User: The site on my target, a DUF3800 domain-containing protein from Micromonospora, has a single tryptophan, set in a helix. I'd like to understand how a nanobody fits there.

Target: MALHIFADETKERGFLLAAACLDQVALVSARAGIARLVLRGQRSIHFCKERDGRRREILRHLRTLPVEVVLYDATTYRSVKSARDACLRALVADAAKVAAERLVLELDTSSEQADKRLLRRELSLAGIADQLRYDHLRAHDDHMLAIPDAVAWSWAKGGEWQSMVRPLVREVRTL

Starting nanobody: EVQLVESGGGLVQAGGSLRLSCVASGITISNHNMAWYRQPPGNERDWVATINRLGTYYADSVKGRFTVSRDNAKNTLYLQMNSLEPEDTATYYCWDGDNSIWGQGTLVTVSS

Reply: That tryptophan is the target's Trp155, and the site also takes in stretches around Pro66 and Pro167 and the start of the chain. Numbering is sequential along each chain, rather than by an antibody scheme. All structures and binding effects here are computed, not measured, and may be mistaken.

User: Should Asp98→Gln go into the affinity-maturation round?

Reply: The binder's Asp98, in CDR3, forms a salt bridge with the target's Arg170 and a backbone hydrogen bond to Glu68, whose like charge is nearby. No, the swap is predicted to undermine binding severely. No reliable pose emerges, probably because neutral glutamine cannot replace the charge pairing.

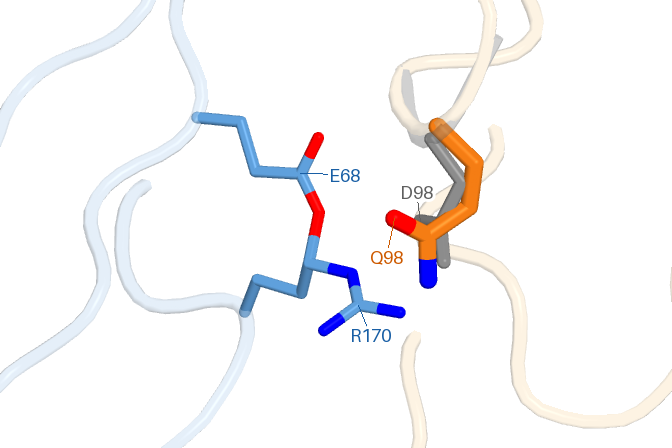
Asp98→Gln overlaid on the parent's pose near Glu68 and Arg170, with the old side chain gray, the new one orange and target residues blue. Throughout, dashed lines are the polar contacts of just the one model drawn; the text goes by what most predictions agree on, which may be fewer bonds.

User: How would Asp98→His change the interaction?

Reply: It replaces the same partner of Arg170, and is predicted to weaken binding greatly. Histidine keeps the backbone bond to Glu68 but loses Arg170, and the binder's Ser100 leaves the target's Met1. Both swaps suggest that the negative charge is worth its proximity to Glu68.

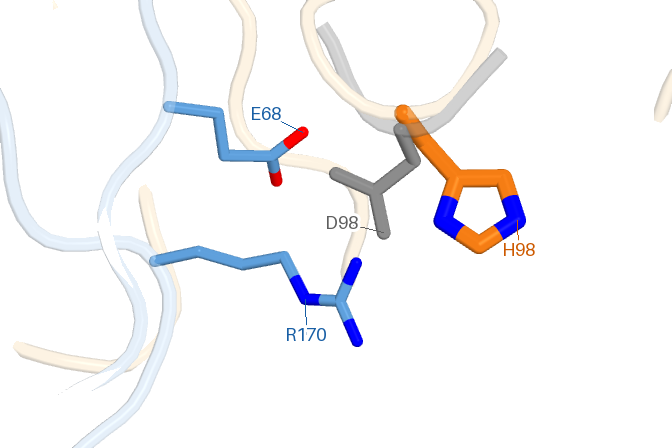
Asp98→His with the target's Glu68 and Arg170.

User: What's the verdict on Leu54→Val?

Reply: The binder's Leu54, in CDR2, rests against the target's Trp155, Arg166 and Val169. The prediction is unfavorable: much weaker binding, with no dependable pose. Valine is hydrophobic too, but shorter and branched nearer the backbone, so it may not span that patch.

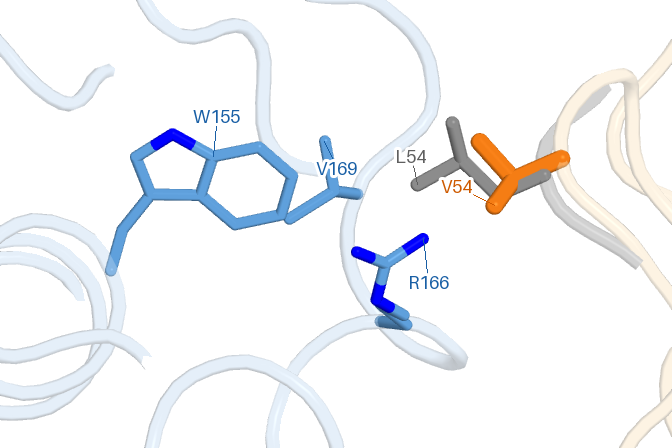
Leu54→Val overlaid on the parent's pose, with the target's Trp155, Arg166 and Val169.

User: Should I worry about Leu54→Gly?

Reply: That removes the side chain touching those three residues. Yes, binding is predicted to worsen sharply, and the placement is again uncertain. Glycine presumably leaves the hydrophobic patch uncovered and loosens the loop.

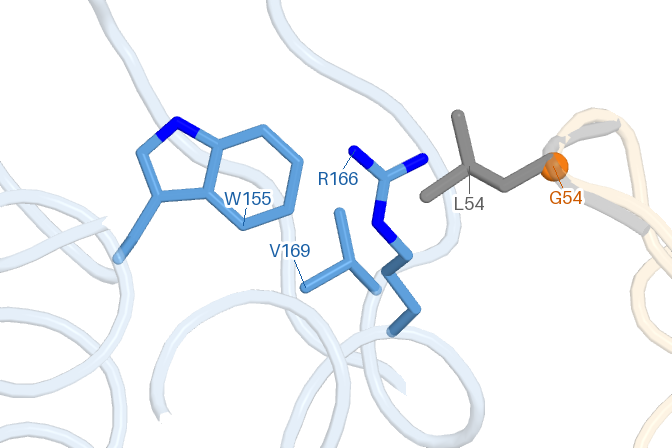
Leu54→Gly on the parent's pose beside the target's Trp155, Arg166 and Val169.

User: If the binder carried Tyr57→Asn, would it bind more strongly?

Reply: Its Tyr57, in CDR2, lies against the target's Arg166 and Pro167. No, predicted binding becomes far weaker, without a credible pose. Aromatic rings sit well against proline and arginine, and a small amide probably offers too little surface.

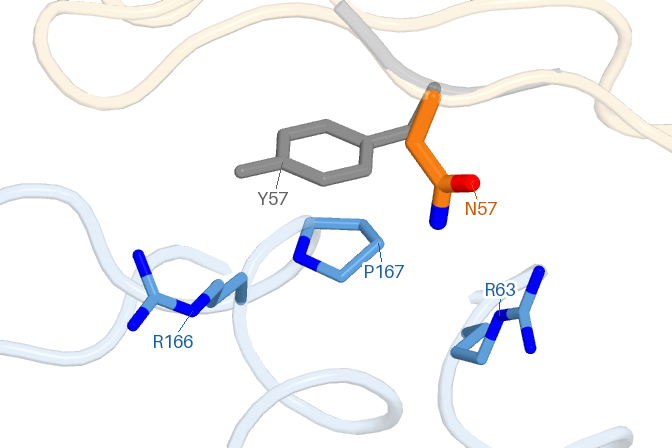
Tyr57→Asn overlaid on the parent's pose, with the target's Arg63, Arg166 and Pro167.

User: Does Ser100→Val belong in the maturation round?

Reply: The binder's Ser100, in CDR3, touches the target's Met1. No, the swap seems to reduce binding in the predictions. Valine meets Leu3 and Asp23 instead, and the binder's Thr50 settles against Pro167. A nonpolar group beside charged Asp23 may be a poor trade.

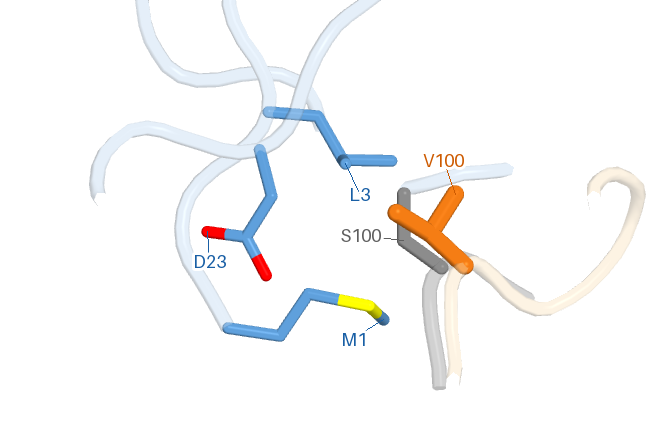
Ser100→Val with the target's Met1, Leu3 and Asp23.

User: What would Thr50→Ile do to the interaction?

Reply: The binder's Thr50, in CDR2, only grazes the target's Pro167. The swap is expected to weaken binding greatly, and the design has no trustworthy pose. Perhaps space is tight or the hydroxyl matters; such a faint contact doesn't settle it.

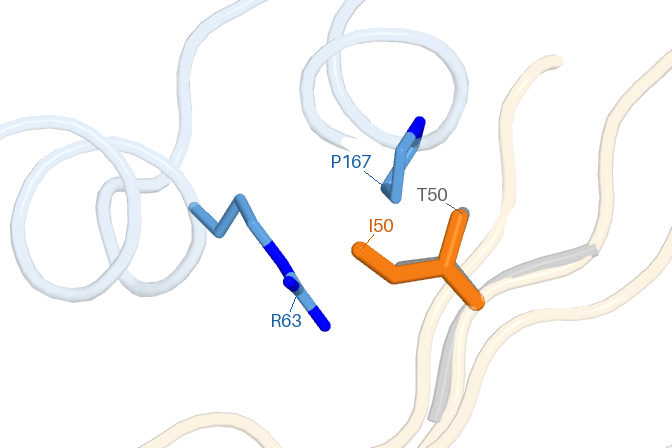
Thr50→Ile overlaid on the parent's pose near the target's Arg63 and Pro167.

User: What's the binding verdict on Tyr57→His?

Reply: This replaces the ring lying against the target's Arg166 and Pro167. The verdict is favorable: stronger predicted binding, so His57 enters the parent sequence. Histidine keeps both contacts. Set beside the asparagine result, that suggests a ring is needed, though the contacts don't explain why the smaller one does better.

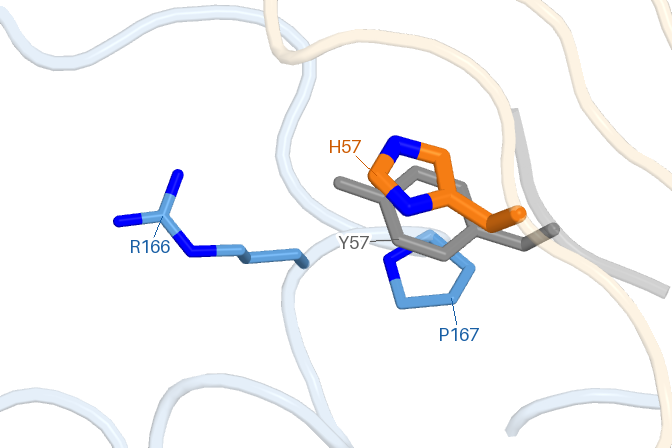
Tyr57→His with the target's Arg166 and Pro167.

User: Is Gly97→Ala cause for concern?

Reply: The binder's Gly97, in CDR3, just brushes the target's Glu68. No, it seems to leave predicted binding about the same, and the parent sequence keeps glycine. Alanine makes fuller contact with Glu68, but a methyl beside an acidic side chain apparently adds little.

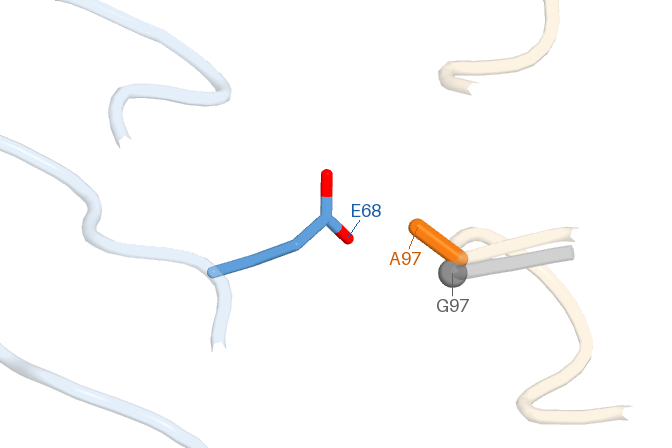
Gly97→Ala with the target's Glu68.

User: Would binding get stronger with Asn33→Leu?

Reply: In the current parent, the binder's Asn33, in CDR1, touches and hydrogen-bonds to the target's Glu68. Yes, binding is predicted to get stronger, and Leu33 joins His57 in the parent sequence. Leucine lies against Arg170 instead. Elsewhere, the binder's Trp95 gains contact with Val67 and its Asp98 nestles against Arg170, while Ser100 slips from Met1. Covering arginine's hydrocarbon stem may be worth more than the lost hydrogen bond.

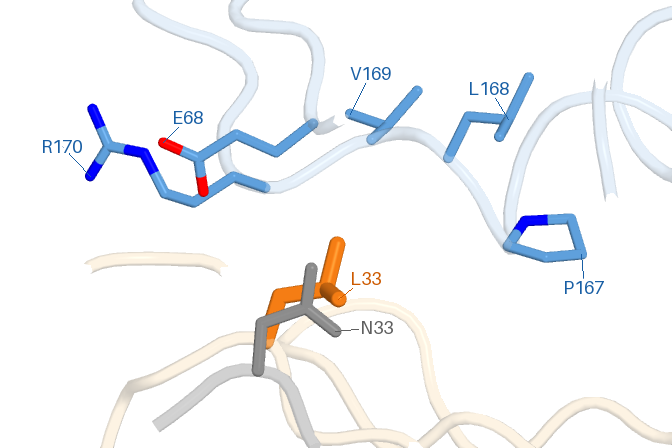
Asn33→Leu with the target's Glu68 and the stretch from Pro167 to Arg170.

User: Should Ser100→Lys go into the maturation round?

Reply: The binder's Ser100 now only skims the target's Met1, Leu3 and Asp23. Yes, the swap is predicted to boost binding, and the parent sequence takes Lys100 as well. Lysine runs along Met1, Cys21 and Glu68, forming a salt bridge with the last. The binder's Thr50 meets Pro167, and its Asp98 no longer sits close to Glu68's like charge. Reach and positive charge, both missing from valine, probably account for the gain.

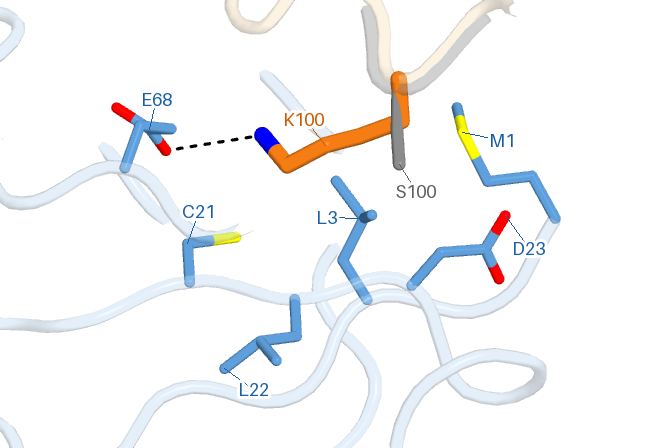
Ser100→Lys with the target's Met1, Leu3, Cys21, Leu22, Asp23 and Glu68.

User: How would Arg53→Gln affect the interaction?

Reply: The binder's Arg53, in CDR2, forms a salt bridge with the target's Glu171. The swap is predicted to weaken binding. Glutamine makes only glancing contact with Arg170, so the lost charge pair is the likely cost.

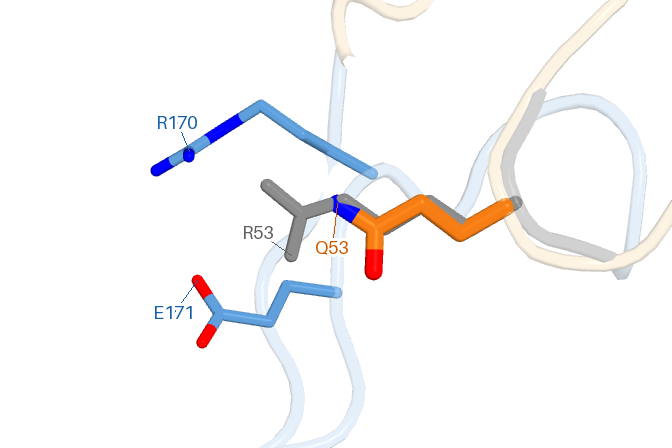
Arg53→Gln with the target's Arg170 and Glu171.

User: And the verdict on Trp95→Met?

Reply: The binder's Trp95, in CDR3, covers the target's Pro66 and Val67. The prediction is unfavorable: far weaker binding. Methionine finds no lasting contact and the pose shifts, pulling the binder's Leu33 off Arg170 and its Trp102 off Pro66. The broad, rigid indole seems to help set the nanobody's orientation.

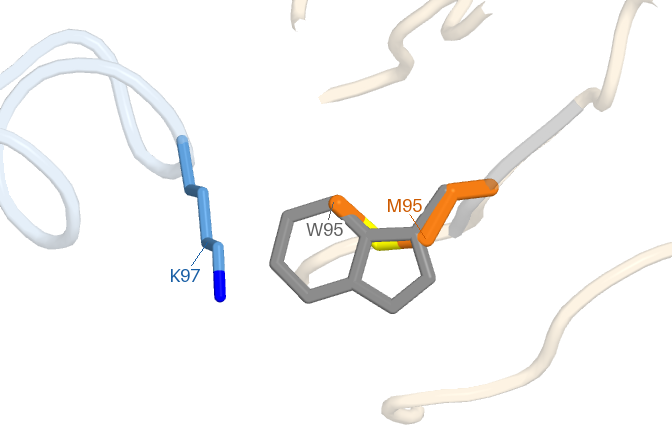
Trp95→Met with the earlier binder overlaid on the new pose, showing the target's Lys97.

User: Should I worry about Gly97→Tyr?

Reply: The binder's Gly97 still has only its faint contact with the target's Glu68. Yes, binding is predicted to worsen drastically, with no convincing pose. Since alanine is tolerated, there is probably room for a methyl but not a bulky ring.

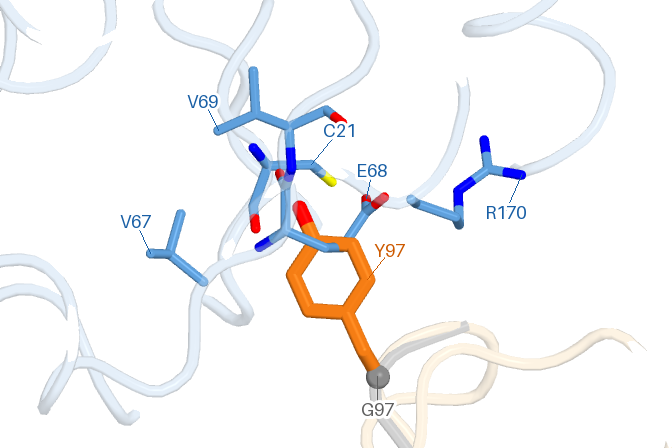
Gly97→Tyr overlaid on the parent's pose, with the target's Cys21, Val67, Glu68, Val69 and Arg170.

User: If the binder carried Thr50→Asn, would it hold more tightly?

Reply: Its Thr50 now rests against the target's Pro167. No, predicted binding weakens instead. Asparagine keeps that contact and adds a hydrogen bond to Pro167's backbone, while the binder's Lys100 also reaches Leu22 and Asp23. These gains don't explain the decline, though the isoleucine result also points to a preference for threonine's compact shape.

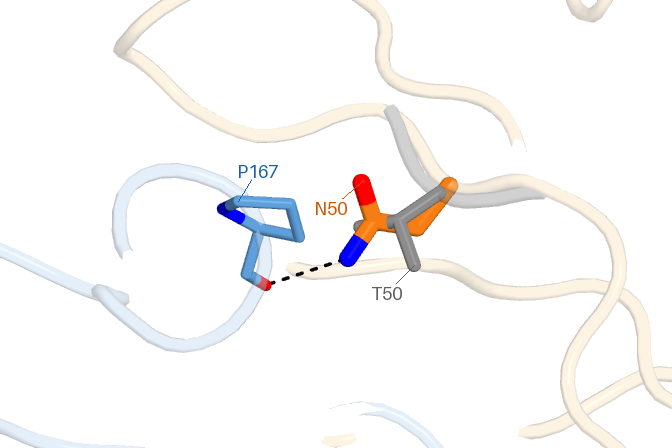
Thr50→Asn with the target's Pro167.

User: Is Leu54→Met one for the maturation round?

Reply: The binder's Leu54 still sits against the target's Trp155, Arg166 and Val169. No, the swap is predicted to undermine binding badly, and no reliable pose is found. Methionine is hydrophobic and similar in size, but unbranched and flexible. Together with valine and glycine, it suggests that leucine's particular shape matters.

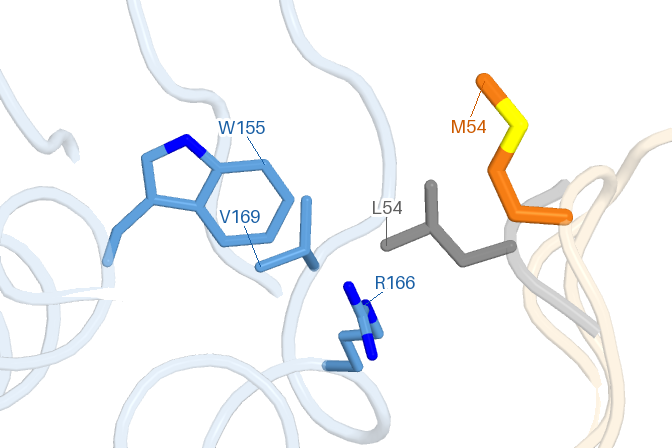
Leu54→Met overlaid on the parent's pose, with the target's Trp155, Arg166 and Val169.

User: How would Asn52→Leu change the interaction?

Reply: The binder's Asn52, in CDR2, hydrogen-bonds to the backbone of the target's Arg166 and Val169. The swap is expected to weaken binding greatly, leaving the pose unresolved. Leucine's side chain cannot form hydrogen bonds, so it would probably bury those backbone groups without a partner.

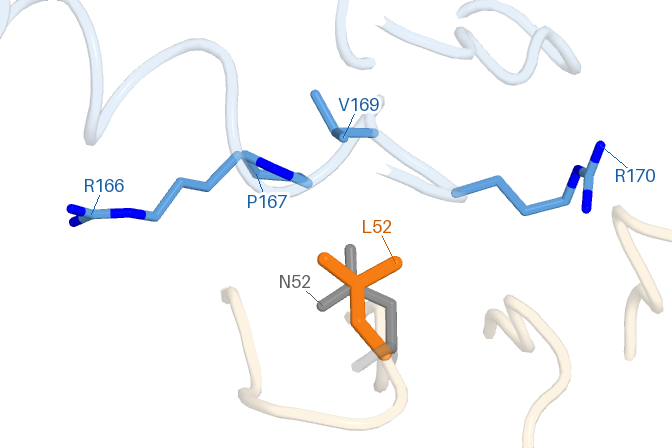
Asn52→Leu overlaid on the parent's pose, with the target's Arg166, Pro167, Val169 and Arg170.

User: Which design comes out best overall?

Reply: The one carrying Asn33→Leu, Tyr57→His and Ser100→Lys. Its predicted binding is far better than the starting nanobody's, and its interface is modelled with confidence.

Final design: EVQLVESGGGLVQAGGSLRLSCVASGITISNHLMAWYRQPPGNERDWVATINRLGTHYADSVKGRFTVSRDNAKNTLYLQMNSLEPEDTATYYCWDGDNKIWGQGTLVTVSS

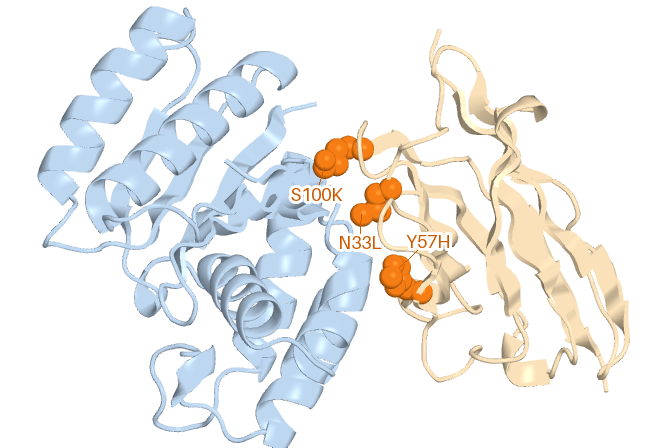
The whole final complex, with the target pale blue, the binder pale orange and the side chains that differ from the start as orange spheres.

User: So what does this target want from a binder?

Reply: Around the target's Trp155 and Arg166 to Val169, the predictions favor a closely fitted CDR2: leucine at 54, asparagine at 52 for backbone hydrogen bonds, compact threonine at 50, and a ring at 57, preferably histidine.

They also favor complementary charges, pairing the binder's Asp98 with Arg170, Arg53 with Glu171 and Lys100 with Glu68. Nonpolar contact comes from the binder's Leu33 against Arg170 and its Trp95 over Pro66 and Val67. The framework's Tyr37, Trp47 and Trp102 meet the target's stretch from Arg63 to Pro66, though no swap tests their worth.

The predictions argue against removing the charges at binder positions 53 and 98, reshaping Leu54, dropping the rings at 57 and 95, making 52 nonpolar or putting bulk at 97. Extra contacts alone are a poor guide, as valine at 100 and asparagine at 50 both add some yet lower predicted binding.